A nanobody against an AMP-binding enzyme C-terminal domain

The target was an AMP-binding enzyme C-terminal domain-containing protein from a Peptococcaceae bacterium, possibly just one domain of it. Its site combined helices, a short stretch of strand and neighboring loops, and the binder was a nanobody of 119 residues. All the structures and binding effects here were computed, and none was measured.

Target sequence: MMQKKTPERALFNYRELEDYLLTYPSVADVAVLPDLAVGEEVIAYVVPVPGVFDPERLKAFFMKKLKSRNITGFIEYRDSLPRSNTGKLYIRRLLKAVVEEK

Starting nanobody sequence: EVQLVESGGGVVQPGGSLRLSCAASGSIDSSSILAWYRQAPGKQRELVALIYNEEVYSSADSVKGRFTISRVNAKDTVYLQMNSLRPEDTALYYCYMLRFDSRGHREYWGQGTLVTVSS

Folding the sequences together gives this model.
Amino acid sequence: MMQKKTPERALFNYRELEDYLLTYPSVADVAVLPDLAVGEEVIAYVVPVPGVFDPERLKAFFMKKLKSRNITGFIEYRDSLPRSNTGKLYIRRLLKAVVEEK
Amino acid sequence: EVQLVESGGGVVQPGGSLRLSCAASGSIDSSSILAWYRQAPGKQRELVALIYNEEVYSSADSVKGRFTISRVNAKDTVYLQMNSLRPEDTALYYCYMLRFDSRGHREYWGQGTLVTVSS
Repeated sequence: MMQKKTPERALFNYRELEDYLLTYPSVADVAVLPDLAVGEEVIAYVVPVPGVFDPERLKAFFMKKLKSRNITGFIEYRDSLPRSNTGKLYIRRLLKAVVEEK
Repeated sequence: EVQLVESGGGVVQPGGSLRLSCAASGSIDSSSILAWYRQAPGKQRELVALIYNEEVYSSADSVKGRFTISRVNAKDTVYLQMNSLRPEDTALYYCYMLRFDSRGHREYWGQGTLVTVSS
């Protein structure tokens, strides 16, 4: 059996997706990671701006970018992201949520 | 650019053991997420084991207690120790790295090494 050497999402620097989503007015913080359990999708962990939030419009904004890069994914909303005082993402905390499936 | 090269696959009888190795052409630091995935014929690729900052994760109950991921920082090498192998473990096994740096994060995949478990 033959498999693609490089999945479509692997041709992509995820910072690019983060920067794109940060241009959207209702996004206060975001981290984009591959869905490590499934191996074919990306997950955007989004902290929305309080008071102004339309999840369907944000989803459409994200899907447009994903479609242009021929990748699939979804958004998970969070109250905050686990970051250090310097803004570095604590991947260990976020990784448990991804690998443990909810 | 990082290249990942797997080795150690082969044919083994049920109940046997194999150790897969993955050599990286660039340095592997402690901030990288390292993993092994596998894909059996006709099935989706699935996570087998993942390591990050010495913490080990497994995605499937079917491999818990049998497969162990490890790394040797000085050698830029990742291992998968596979014990008590079963025919359903037959698959192409891929080494994987998610590398973080100041410019963002990118995935790297190996070419895969074939493991066949049959009598």

Numbering ran sequentially along each chain, without an antibody scheme. At the start, the nanobody's CDR3 lay along target residues R9 to Y14, its CDR2 faced the helix carrying I91, R92, L95 and K96, and its framework met the loop at L36. Every replacement was in the nanobody, and each variant was compared with the working design, the best one so far.

We began with Y52H and E107Y. Y52, in CDR2, had packed on target I91, R92 and L95, while E107, in CDR3, had a salt bridge to R9, a hydrogen bond to Y14 and packing against A10 and P34. Predicted binding was far weaker. No reliable pose emerged, so there were no new contacts to explain the loss.

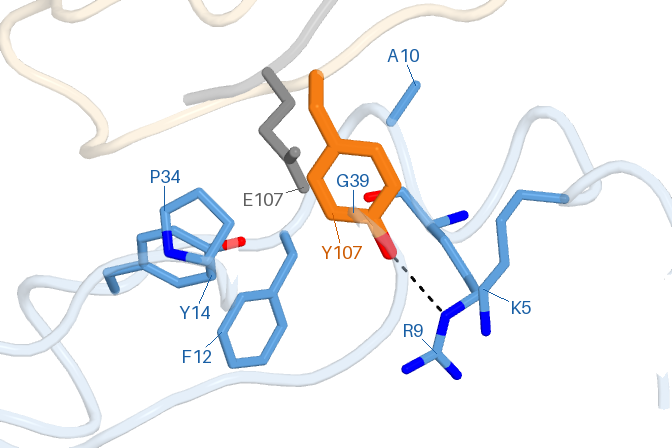
E107Y near target R9, A10, Y14 and P34, with the old side chain gray, the new one orange and target residues blue. Only one of the repeated predictions is pictured each time, with dashes for its possible hydrogen bonds; the description keeps to bonds found in a majority of the models.

H105Y and E107S both lay in CDR3. Here, alongside E107, H105 had been hydrogen-bonded to target N13, Y14 and V32. The variant was inferior by the score. Y105 kept the backbone bond to Y14 and packed on L33 and I91, but lost the bonds to N13 and V32, while S107 held only Y14. The larger ring may have unsettled the loop.

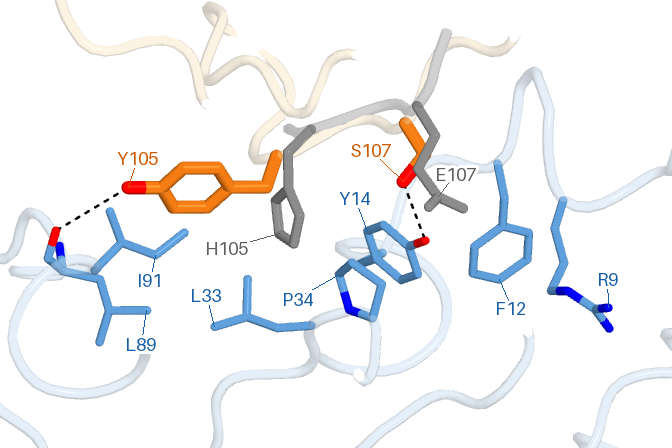
H105Y and E107S among target R9, Y14, L33, P34 and I91.

Another variant paired R106K with E107W. R106 had rested on target N13, and E107 had bridged to R9. Predicted affinity fell sharply, and the complex could not be modelled with confidence. Tryptophan was perhaps too bulky for the space by Y14 and P34, though either replacement could have contributed.

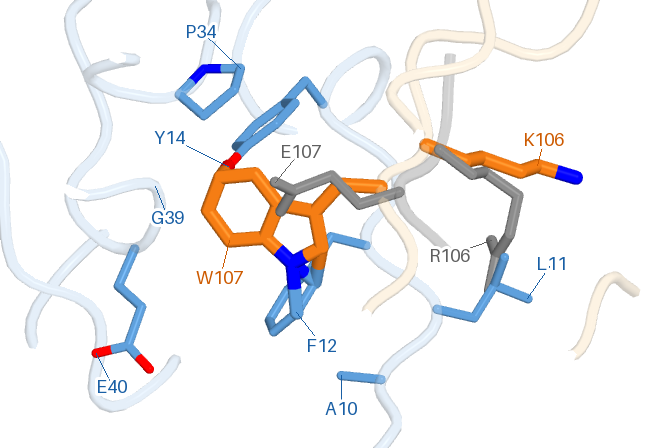
R106K and E107W beside target L11, F12, Y14 and P34.

Y96H and F100Y altered aromatic residues of CDR3 that had packed on target L36 and on L33 and I91, respectively. This time predicted binding was weaker. Y100 kept the same partners, but H96 only grazed L36, and the nanobody's I33 lost that leucine too. Poorer cover of a hydrophobic side chain was a plausible cost.

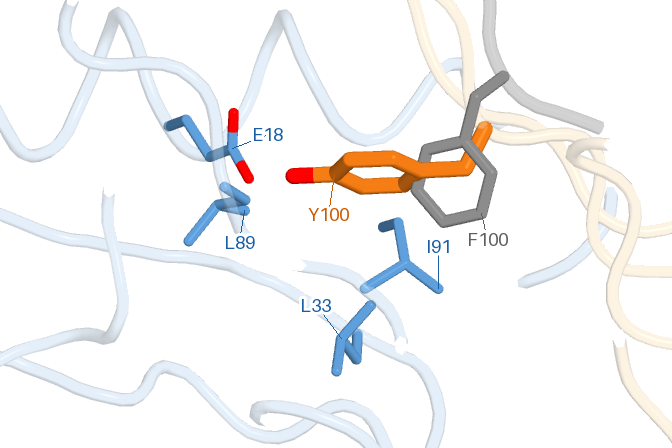
F100Y with target L33 and I91.

Then came L50M and L98I. L50, in CDR2, had touched target L36 and L95, and L98, in CDR3, had touched P34. By the score, the variant was far inferior. It gave no dependable pose. Both replacements preserved hydrophobicity, so side-chain shape may have mattered in at least one place.

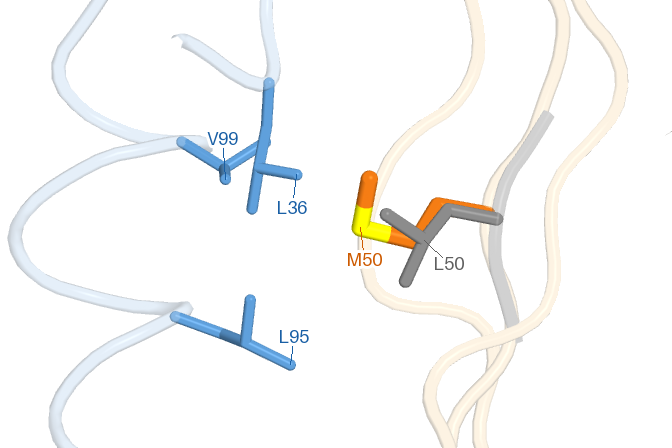
L50M near target L36, L95 and V99.

I33V and E107A shortened two side chains. I33, in CDR1, had packed on target L36 and I91, and E107 still had its bonds to R9 and Y14. Predicted affinity rose, and this became the working design. V33 now met L95, while A107 merely brushed its neighbors. Elsewhere, the nanobody's R106 gained a hydrogen bond to the backbone of L11, and its Y37 packed on V38. Smaller residues may have let the binder settle more comfortably, outweighing the lost salt bridge.

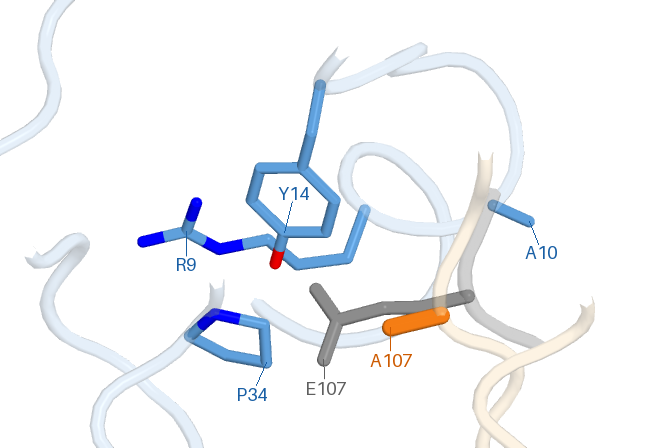
E107A facing target R9, A10, Y14 and P34.

On that background, S102Y and R106F put rings into CDR3. S102 had scarcely reached target R15, whereas R106 had bonded to the L11 backbone and packed on F12 and N13. The result was weaker predicted binding. Y102 made a backbone hydrogen bond to R15, and F106 traded its hydrogen bond for packing on L11. Those contacts offered no clear explanation.

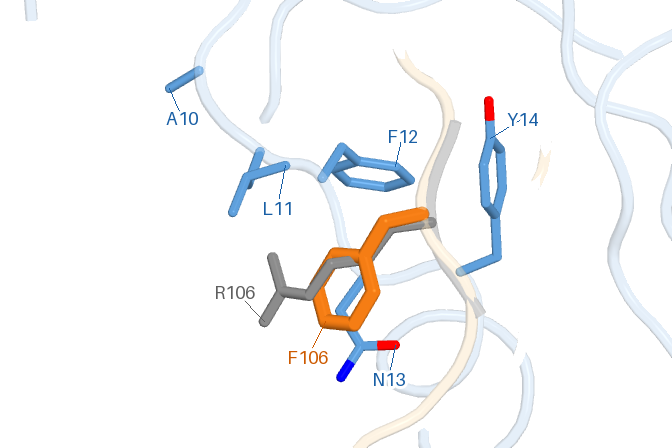
R106F along target L11, F12 and N13.

In CDR2 we saw N53G with Y57I. N53 had been at the fringe of target R92, and Y57 had hydrogen-bonded to R92 while packing on it, L95 and K96. The pair proved superior by the score and was carried forward. G53 remained peripheral, and I57 packed on L95 and K96. The nanobody's E55 added a salt bridge to K96, and the backbone of Y52 bonded to R92. A smaller side chain, a more flexible turn, or both may have improved the fit to the helix.

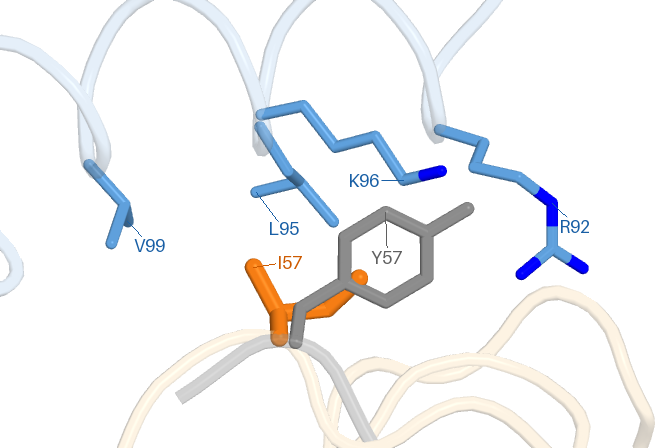
Y57I against target R92, L95, K96 and V99.

V33L and Y52D also faced that helix, where V33 had contacted target L95 and Y52 had covered I91, R92 and L95. Predicted affinity fell steeply. With no trustworthy pose, we could only suspect crowding by leucine or the cost of placing a charge beside hydrophobic residues.

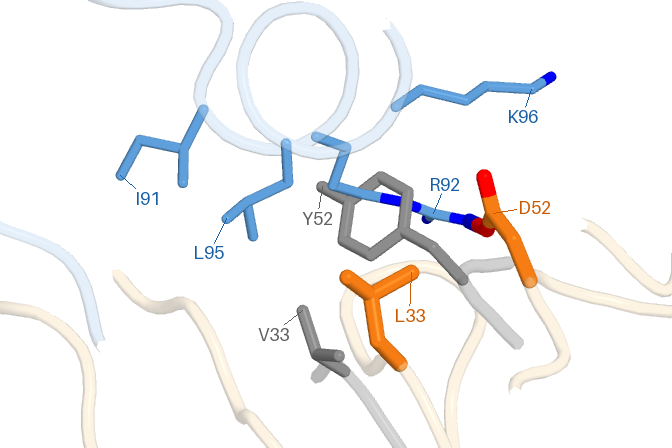
V33L and Y52D by target I91, R92 and L95.

V33I and A107E restored two starting residues. V33 had been packing on target L95, with A107 just skimming Y14. Predicted binding became far weaker. E107 recovered its salt bridge to R9 and hydrogen bond to Y14, and I33 reached I91 as well as L95, but the nanobody's L98 lost its packing on Y14. Notice that attractive-looking contacts came back in a poorer design. Burying a glutamate means stripping away its water, a cost those bonds may not have repaid, although the two replacements could not be separated.

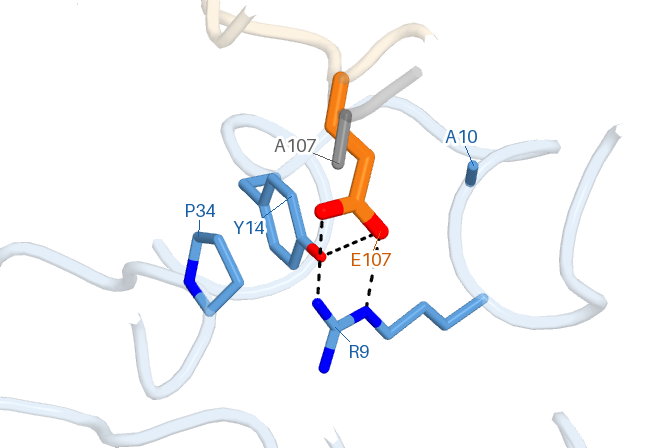
A107E beside target R9, A10, Y14 and P34.

With V33F and E55D, the old residues were a valine on target L95 and a CDR2 glutamate bridging R92 and K96. This variant was inferior by the score. F33 spread across I91, R92 and L95, while the shorter D55 bridged only to R92. The nanobody's Y52 lost I91 and its bond to R92, and L50 lost L36. The ring probably displaced its neighbors, and aspartate may have lacked reach.

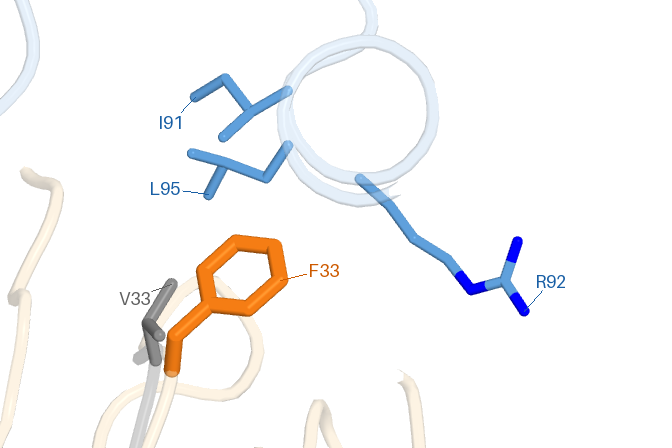
V33F against target I91, R92 and L95.

L50I came together with G104M. L50 had packed on target L36, and G104, in CDR3, had lightly touched N13 and R15. There was a large fall in predicted affinity. I50 hardly reached L36, and although M104 packed on N13, the nanobody's H105 and R106 lost their bonds to the V32 and L11 backbones. Glycine may have permitted a loop shape that methionine could not, and isoleucine's branching may have suited L36 poorly.

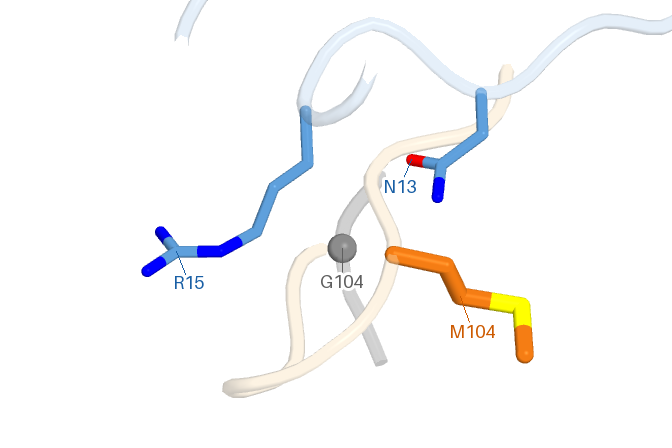
G104M near target N13 and R15.

Next were S31T and Y52V. S31, in CDR1, had no lasting target contact, while Y52 packed on I91, R92 and L95 and had a backbone bond to R92. Predicted binding was stronger, so both entered the working design. T31 just reached I91, V52 packed only on R92, and the nanobody's E55 gained packing on K96. Removing the ring may have let CDR2 sit better, though the contacts alone did not account for the gain.

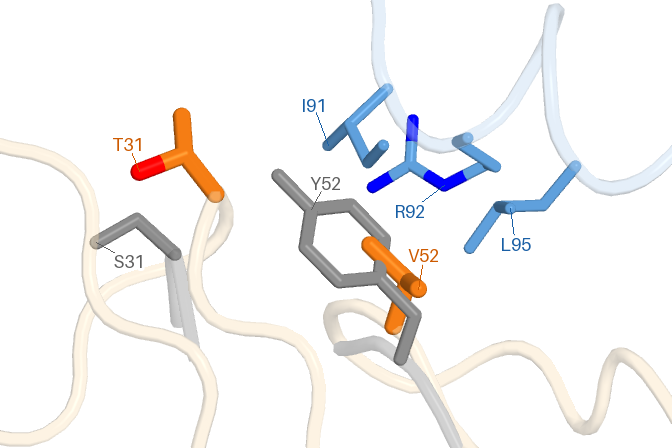
S31T and Y52V alongside target I91, R92 and L95.

V52D and I57L replaced the valine on target R92 and the isoleucine spanning R92, L95 and K96. Predicted affinity fell. D52 formed a salt bridge with R92, but the nanobody's E55 lost its own, and L57 retained only K96. The new acid apparently took over an existing partner while hydrophobic packing thinned.

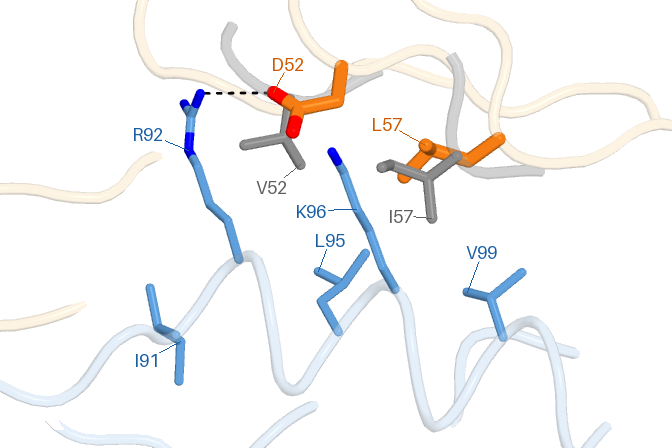
V52D and I57L facing target R92, L95 and K96.

S58F and R103D involved a CDR2 serine at the edge of target V99 and a CDR3 arginine whose backbone bonded to N13. Predicted binding stayed about the same, and neither was kept. F58 packed on V99, and D103 preserved the bond. A main-chain interaction would explain why reversing the charge seemed tolerable.

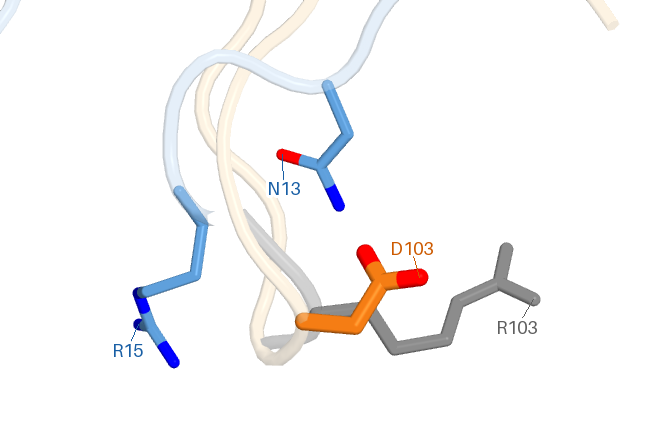
R103D with target N13 and R15.

T31D was combined with R106F. T31 had grazed target I91, and R106 had bonded to the L11 backbone and packed on N13. The score was essentially level, leaving the working design unchanged. D31 found a salt bridge to K88, and F106 packed on L11, F12 and N13. A bridge at the rim, probably exposed to water, may have been worth little.

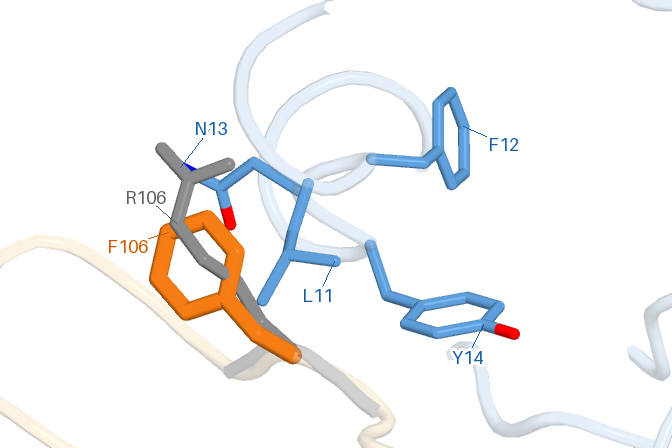
R106F next to target L11, F12, N13 and Y14.

R106F also appeared with H105T. R106 again had its contacts with target L11 and N13, and H105 had bonded to N13, Y14 and V32. Predicted affinity hardly moved, so the variant was set aside. T105 lost V32 but kept the backbone bonds to N13 and Y14, and F106 packed on F12 and N13. Main-chain pairing thus seemed more important than the histidine ring. These two neutral results also cast suspicion on S102Y for the earlier loss with R106F.

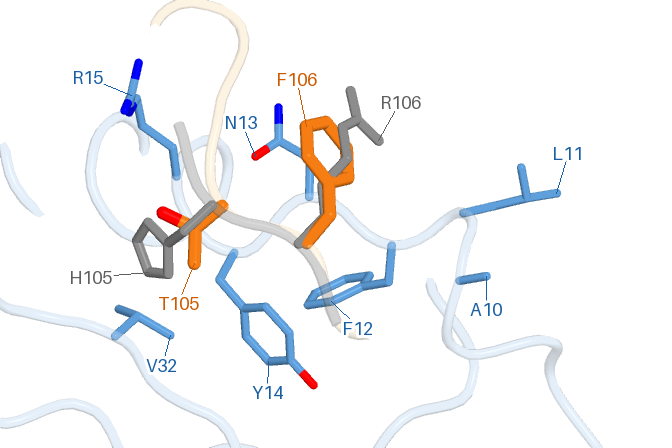
H105T and R106F along target F12, N13, Y14 and V32.

V52L and I57K returned to CDR2, with V52 on target R92 and I57 on R92, L95 and K96. Predicted binding came out weaker. L52 added L95, but K57 made no stable contact, and the nanobody's E55 lost its bridge to K96. Lysine was likely unwelcome beside a helix already bearing positive charges.

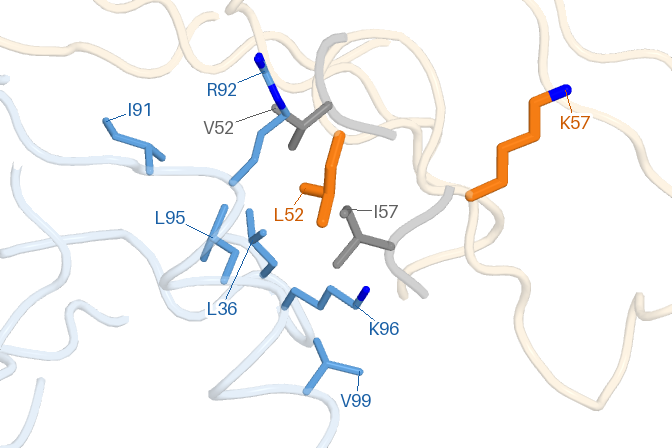
V52L and I57K by target R92, L95 and K96.

S102G and A107V changed a serine whose backbone now bonded to target R15 and an alanine lightly touching L11, F12 and Y14. The variant was far inferior by the score. G102 lost steady contact, and V107 packed on Y14 and P34 while the nanobody's L98 lost Y14, as it had with glutamate at 107. Valine may have intruded on L98's space, or glycine may have loosened the loop.

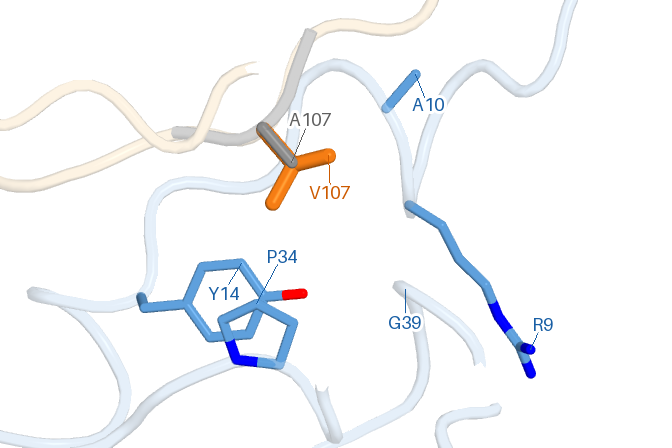
A107V against target Y14 and P34.

The best design was therefore the one that combined S31T, I33V, Y52V, N53G, Y57I and E107A. Its predicted binding was far stronger than the starting nanobody's, and its interface was modelled with confidence.

Final nanobody sequence: EVQLVESGGGVVQPGGSLRLSCAASGSIDSTSVLAWYRQAPGKQRELVALIVGEEVISSADSVKGRFTISRVNAKDTVYLQMNSLRPEDTALYYCYMLRFDSRGHRAYWGQGTLVTVSS

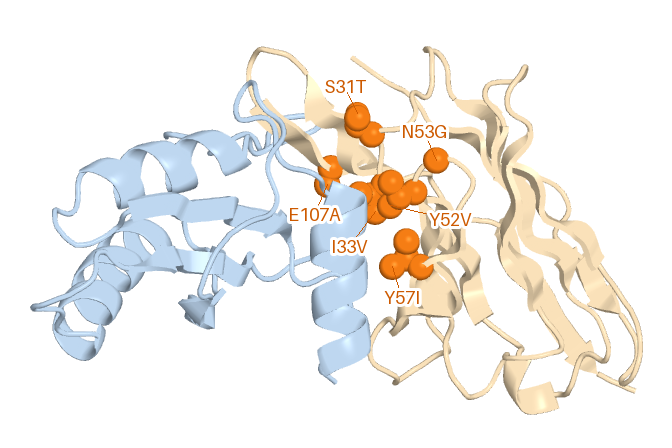
The final complex, with the target pale blue, the nanobody pale orange and side chains that differ from the start as orange spheres.

So what did this target want? Since replacements always came in pairs, each preference was an inference. Against the target's helix from I91 to K96, the predictions favored compact hydrophobic residues on the nanobody, namely V33, V52 and I57, along with G53 and with E55 reaching both R92 and K96. Around the target's L36 loop they favored keeping L50 and Y96, supported in the final model by framework residues Y37, L47 and R45, the last bridging to target E40.

Along the target's L11 to R15, the predictions favored preserving the hydrogen bonds from nanobody residues 102 to 106, mostly made by the backbone, with some freedom in side chains at 103, 105 and 106. They favored a small alanine at 107, with L98 packing on target Y14 and P34 and F100 on I91. The things to avoid, by these predictions, were residues larger than valine at 33 or alanine at 107, aspartate at 52, lysine at 57 and loss of glycine at 104. An added salt bridge or contact was no guarantee of stronger predicted binding, especially when a neighbor gave one up.